The target is a SpoVT-AbrB domain-containing protein from Alphaproteobacteria.

Target sequence: MSAVISVRNGSVYLPAEVVQTYFPDIDAVIVLIRDDRLLVMPVHQATAGGCLLKLRNAKGDRVASARDVFLDQDRLDLIAEELPAHWISEQGALCAELPDQMQS

Starting antibody Fv, with heavy (HC) and light (LC) chains each numbered sequentially: VH: QVQLQESGPGLVKPSETLSLTCTVSGGSISNDSWSWIRQPPGKGLEWIGYIYSRVVTNYNPSLKSRVTISVDTAKNQFSLNLNSVTAADTAVYYCAREGDLDENYEVKVFAMDVWGQGTPVTVSS VL: DIVMTQSPLSLPVTPGEPASMSCRSSQSLVNFFGLLLLDWYLQKPGQSPQLLIYLASRRFSGVSDRFSGSGSGTNFTLKISRVEAEDVGVYYCMQNLQANYTFGPGTKVDIK

Modelled complex:
């Protein structure tokens, strides 16, 4: 199952079809970066360290601002369009490999 | 420039299915949002529905049980099927592209920036 | 559903003079980012609708600067600074805050 997401300036952009598939009825996520992998985990309520999954438009595109997570990894300026992502059932999260910042 | 053209029969019998196709030229159908809108004679505009990124559909709740919008990427077309038509479905039918008009990448702002000419459809015995 | 209303429904105008029309929504059209999700379309006689204004106040490419839009929350205004004969037609507002897009009933502008 392939999904496509985007990252821009510390924000993670989930297109409407990804939201419908993996984040139904979800208003918050936890965003982590581990070993150059981005993990986006749905949560049922916002907790410390969680991000609101904000609605971008009526079509269901959403965005989570995770500036602190990207800043901690020295990746705040990263822009990655159409980033391949896949669901990891063992972690309950959507996962994507982050490129080098010079890949633009 | 992207151009849109509706096609389909101008006359449909009651209880049958209205099928229309919108052909897209000068651009790819793959990514944008594509809407159908109708206008009964002498009346205002009514949004029917859209298909977004080929897979995400939303329909006007008053029509939802009878409407299907689909895409054929090989033909660069999107289509409207409206089942079980009555005289109330007599209208001019428009297709439209919803382009993203805002260069602020954080927020996508869609508006119907390209419209077809419209095709009249009459529902009559 | 968000109900859109427009007034007046008929607006006779004199070329060279200003014109103004309003649109109201049954609920606020402000999104999470503070943007007003209200569009204006013009349908000239015998033509398809065309986009004039989006985000309540931004003119679409190629639209004359005689047109200006403004508004807040639930109350929106379209102004024409100097009416020309080519401005005749029906002006529709539309909300796209929610997926069930809804149009107003239109303001028909005619030369007096």
């Amino acid at each position: 199952m392939s999904a496509v997401i985007s990252v821009r300036n510390g924000s993670v952009y989930l297109p409407a079809e990804v939201v419908q598939t993996y984040f139904p009825d979800i208003d918050a996520v936890i965003v982590l970066i581990r070993d150059d992998r981005l993990l986006v985990m749905p949560v049922h309520q916002a907790t410390a360290g969680g991000c609101l999954l904000k609605l971008r438009n009526a079509k269901g595109d959403r965005v989570a601002s995770a500036r602190d997570v990207f800043l901690d990894q020295d990746r705040l300026d990263l822009i990655a369009e159409e980033l391949p992502a896949h669901w990891i059932s063992e972690q309950g999260a959507l996962c994507a490999e982050l490129p080098d910042q010079m890949q633009s | 420039q992207v151009q849109l053209q509706e096609s389909g029969p101008g006359l449909v019998k009651p209880s049958e299915t209205l099928s229309l196709t919108c052909t897209v030229s000068g651009g790819s159908i793959s990514n944008d949002s594509w809407s159908w809108i109708r206008q009964p004679p002498g009346k205002g505009l009514e949004w029917i529905g859209y298909i977004y990124s080929r897979v995400v559909t939303n329909y006007n709740p008053s029509l939802k049980s009878r409407v299907t919008i689909s895409v054929d990427t090989a033909k660069n077309q999107f289509s409207l099927n409206l089942n079980s038509v009555t005289a109330a479905d007599t209208a001019v039918y428009y297709c439209a592209r919803e382009g993203d008009l805002d260069e602020n990448y954080e927020v996508k702002v869609f508006a119907m920036d390209v419209w077809g000419q419209g095709t009249p459809v009459t529902v009559s015995s | 559903d968000i109900v859109m209303t427009q007034s007046p429904l008929s607006l006779p105008v004199t070329p060279g003079e200003p014109a103004s029309m309003s649109c109201r929504s049954s609920q606020s059209l402000v999104n999470f980012f503070g943007l007003l999700l209200l569009d204006w379309y013009l349908q000239k006689p015998g033509q398809s609708p065309q986009l004039l204004i989006y985000l309540a106040s931004r003119r679409f490419s190629g639209v004359s600067d005689r047109f200006s839009g403004s508004g807040s929350g639930t109350n929106f205004t379209l102004k024409i600074s100097r009416v020309e004969a080519e401005d005749v037609g029906v002006y529709y507002c539309m909300q796209n805050l929610q997926a069930n897009y809804t149009f107003g009933p239109g303001t028909k502008v005619d030369i007096k």

All structures and effects here came from comparing predicted complexes, not from measurements.

## Design 1

Changing HC Y to E at position 105, V to S at 107 and V to I at 109 was predicted to be helpful, making this the incumbent. HC Y105 had rested against target R8, its backbone bonded to target R56, whereas E105 hydrogen-bonded to target N9. HC S107 and I109 only grazed the target. HC E106 gained a salt bridge to target K54, and HC K108 traded a like-charge approach to target R56 for a backbone bond to N57. A more acidic loop probably suited this basic patch.

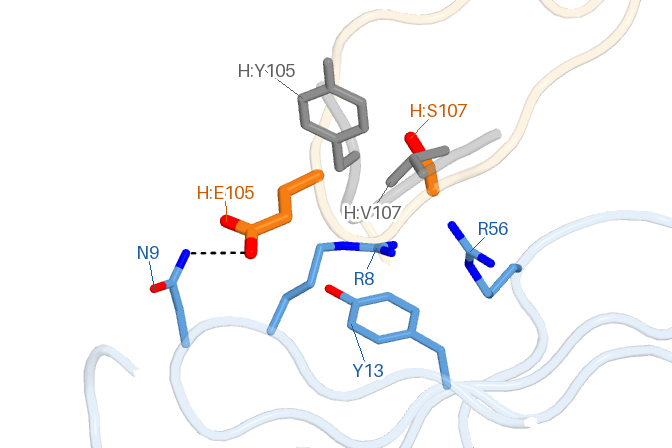
HC Y to E at 105 and V to S at 107, old side chains gray and new orange, with target R8, N9, Y13 and R56 in blue. These views use one predicted model apiece and draw its polar contacts as dashes; some don't hold up in repeat predictions, and the text doesn't count them.

## Design 2

With HC S to V at position 33, Y to G at 52 and I to L at 109, the design badly underperformed the incumbent in silico. No reliable pose emerged. HC S33 had hydrogen-bonded to target K59 and HC Y52 to target D61, which neither replacement side chain could do.

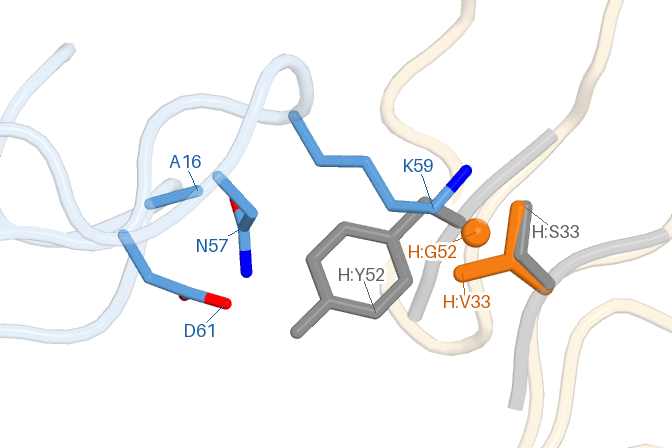
HC Y to G at 52 and S to V at 33, overlaid on the earlier pose with target A16, N57, K59 and D61.

## Design 3

A single edit, HC D to V at position 100, was predicted to tighten binding and was kept. Neither residue made lasting target contact. However, HC E103 gained a salt bridge to target R56, and the backbones of HC N104 and S107 bonded to that arginine. Packing of HC K108 against target R56 and LC F32 against target L55 was lost. The valine may have acted indirectly, by reshaping CDR-H3.

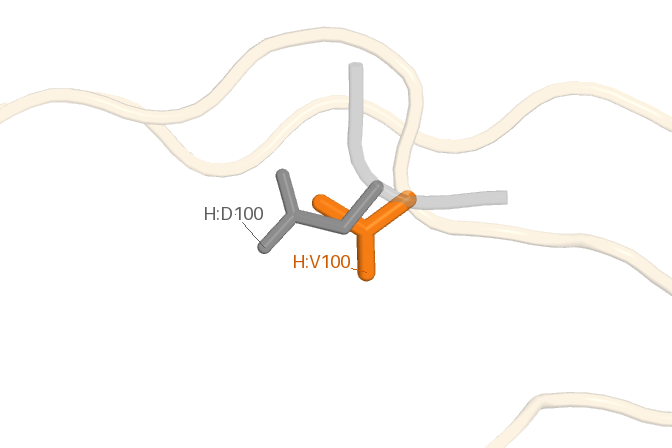
HC D to V at 100, with no target residue near enough to draw.

## Design 4

HC S to N at position 107 and F to V at 110, with LC L to R at 97 and A to V at 99, were predicted to be very harmful and were dropped. HC 107 lost its backbone bond to target R56, and HC V110 still met target K59, though with a smaller side chain. These changes may have outweighed gains such as a salt bridge between HC K108 and target D61.

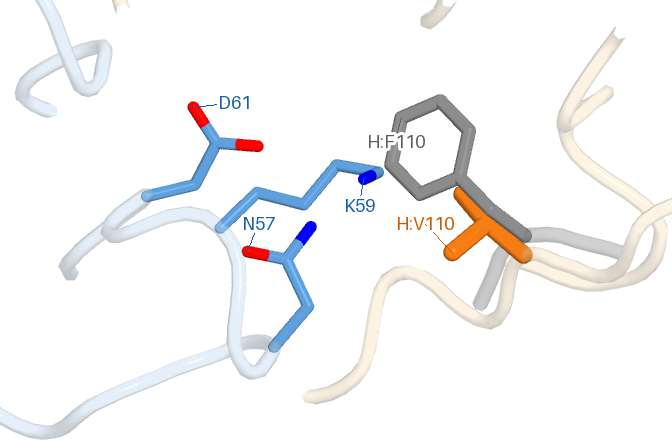
HC F to V at 110, with target N57, K59 and D61.

## Design 5

This design combined HC I to V at position 29, K to D at 108 and F to L at 110, and was predicted to bind much more weakly than the incumbent. HC D108 formed a salt bridge with target R56 but also sat near the negative target D61. Packing at HC 110 moved from target K59 to N57, while HC 29 stayed out of contact. Repulsion and poorer cover for the lysine were both plausible costs.

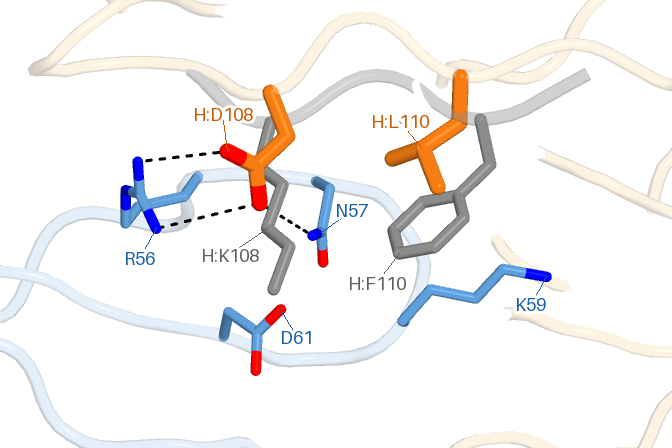
HC K to D at 108 and F to L at 110, with target R56, N57, K59 and D61.

## Design 6

The edits were HC E to S at position 105, E to D at 106 and S to E at 107, plus LC F to Y at 33. The incumbent far outperformed this design in silico. HC 106 and 107 lost their backbone bonds to target R56, as did HC K108 to target N57. LC Y33 added a bond to the backbone of target L55, apparently too little to compensate.

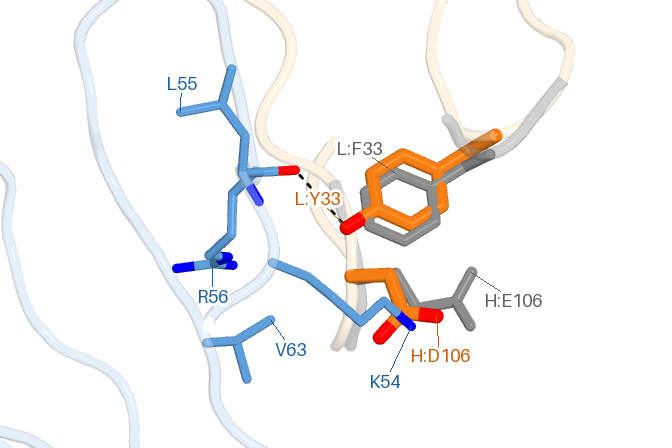
LC F to Y at 33 and HC E to D at 106, with target K54, L55, R56 and V63.

## Design 7

HC Y to I at position 52, with LC F to Y at 32 and Y to S at 101, sharply weakened predicted binding and was discarded. HC I52 still reached target K59 but gave up the tyrosine's contacts with target A16 and D61. Target K59 lost its hydrogen bonds from LC 101 and HC S33, and LC 32 came away from target K54. The shorter side chains probably left the lysine's pocket incomplete.

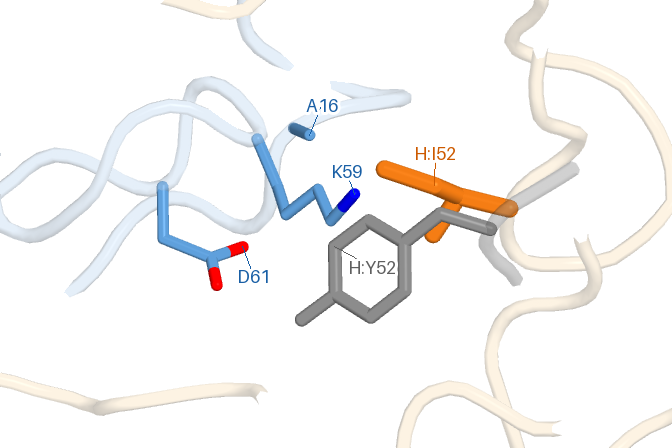
HC Y to I at 52, with target A16, K59 and D61.

## Design 8

Combining HC N to E at position 104, E to Y at 105 and E to Q at 106 with LC Y to F at 101 was predicted to be strongly harmful, so the incumbent stayed. The pose shifted, and backbone bonds from CDR-H3 to target Y13, R56 and N57 were lost. LC F101, lacking the hydroxyl that had bonded to target K59, lay against target A58. No single edit could be blamed.

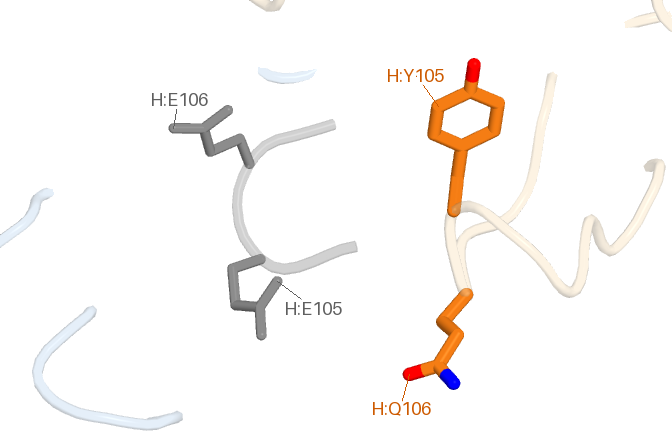
HC E to Q at 106 and E to Y at 105, with the old binder overlaid on the new pose and no target residue within drawing range.

## Design 9

Carrying HC Y to S at position 52 and K to L at 108, plus LC F to Y at 33 and A to I at 99, this design greatly underperformed the incumbent in silico. Its placement was too uncertain to read contacts from. Removing the HC Y52 ring from target A16, K59 and D61 was one possible cause.

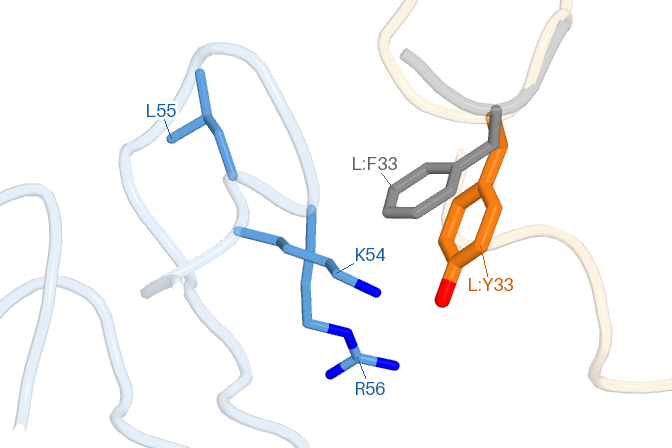
LC F to Y at 33, overlaid on the earlier pose with target K54, L55 and R56.

## Design 10

HC V to I at position 56 and F to Y at 110, with LC L to V at 97, were predicted to be harmless but no real gain, and the incumbent remained. HC I56 kept the contacts with target A16 and E17 and extended along that helix to Q20. HC Y110 preserved an aromatic ring against target K59, and LC 97 still just brushed target A58. These conservative edits apparently left the important chemistry intact.

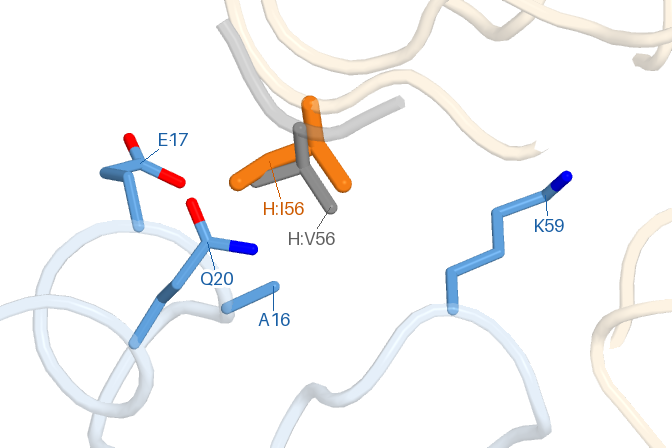
HC V to I at 56, with target A16, E17, Q20 and K59.

## Design 11

After HC Y to R at position 52, S to T at 53 and K to L at 108, plus LC Y to L at 101, the Fv was predicted to bind far more weakly than the incumbent. HC R52 made a salt bridge with target D61 but no longer covered target A16. LC 101 lost its bond to target K59, and HC E103 its salt bridge to target R56. The new charge pair seemed a poor exchange.

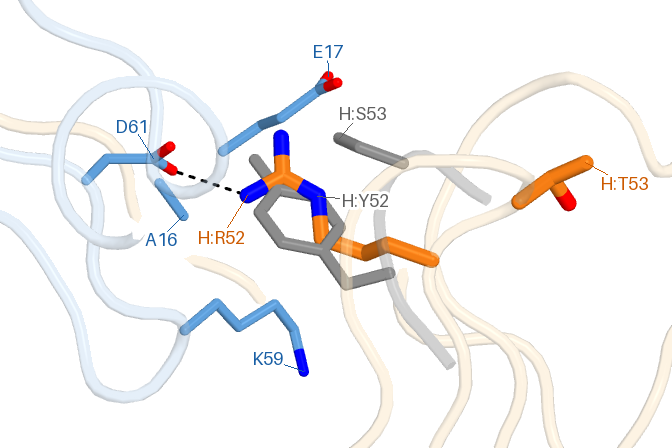
HC Y to R at 52 and S to T at 53, with target A16, E17, K59 and D61.

## Design 12

HC S to N at position 33, V to P at 56, E to G at 105 and F to A at 110 were together predicted to be very harmful, and none was kept. The complex had no trustworthy pose. HC S33 and F110 had flanked target K59, so that pocket may have suffered, while proline and glycine could have altered the loops.

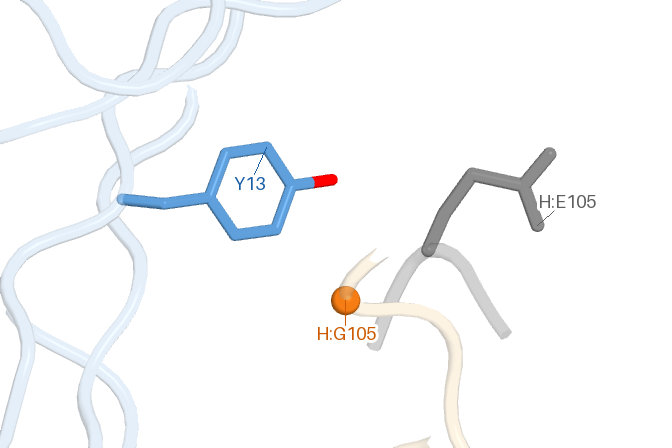
HC E to G at 105, overlaid on the earlier pose with target Y13.

## Design 13

This design paired HC V to N at position 56 and E to I at 98 with LC F to L at 33 and Y to F at 101, and underperformed the incumbent in silico by a wide margin. It could not be placed reliably. The edits removed the HC carboxylate and LC hydroxyl that had held target K59, a likely cost because an enclosed charge needs polar partners.

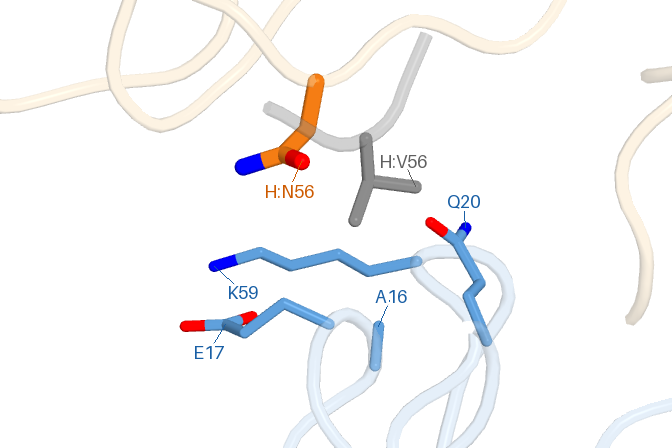
HC V to N at 56, with target A16, E17, Q20 and K59.

## Design 14

With HC G to K at position 99, D to W at 102 and N to D at 104, plus LC V to L at 30, the design outperformed the incumbent in silico and replaced it. HC D104 kept the backbone bond to target R56, and the other edited positions had no stable target contact before or after. The contacts did not explain the gain.

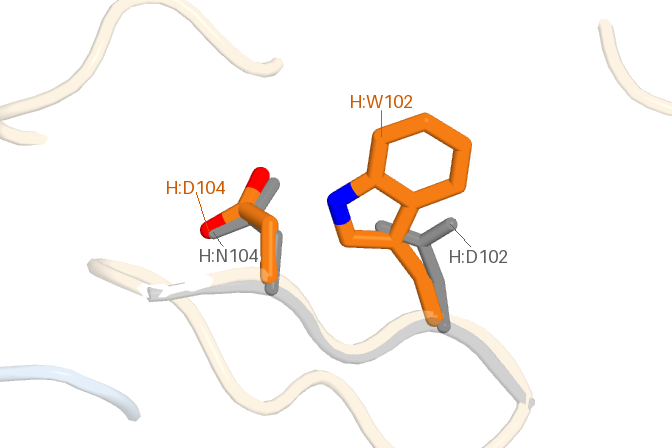
HC N to D at 104 and D to W at 102, with no target residue close enough to show.

## What the predictions favored

Design 14, which also carried the edits from designs 1 and 3, was best overall. Its interface was confidently modelled, and it was predicted to bind far more tightly than the starting Fv.

Final sequence: VH: QVQLQESGPGLVKPSETLSLTCTVSGGSISNDSWSWIRQPPGKGLEWIGYIYSRVVTNYNPSLKSRVTISVDTAKNQFSLNLNSVTAADTAVYYCAREKVLWEDEESKIFAMDVWGQGTPVTVSS VL: DIVMTQSPLSLPVTPGEPASMSCRSSQSLLNFFGLLLLDWYLQKPGQSPQLLIYLASRRFSGVSDRFSGSGSGTNFTLKISRVEAEDVGVYYCMQNLQANYTFGPGTKVDIK

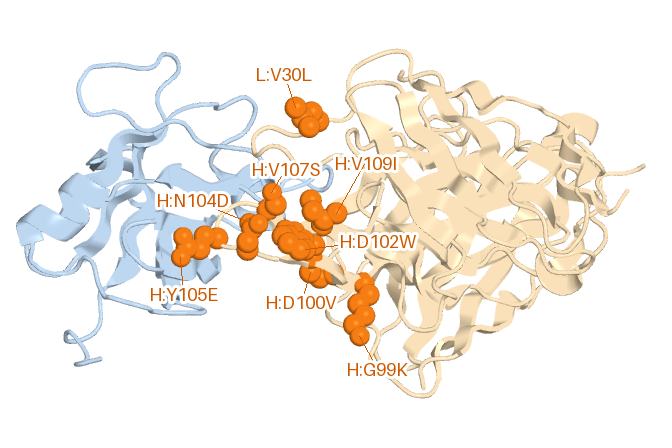
The final complex, with the target pale blue, the binder pale orange and side chains that differ from the start as orange spheres.

The predictions favored a pocket for target K59 with an acid at HC 98, hydroxyls from HC S33 and LC Y101, and aromatic walls at HC 50, 52 and 110. Tyrosine suited HC 52, where it also bonded to target D61, while HC 110 appeared to accept F or Y.

They also favored an acidic CDR-H3 that held target R56 through the HC E103 side chain and the backbone of HC 104 and 106 to 108. Loop positions outside the interface, such as HC 100, were worth varying. At the edges, V or I at HC 56 met the target helix, and LC F32 and F33 lay against target K54.

The things to avoid, inferred from combined edits, were replacing the tyrosines at HC 52 or LC 101, shrinking HC 110, removing polar partners of target K59, putting an acid beside target D61, and disturbing the backbone bonds to target R56.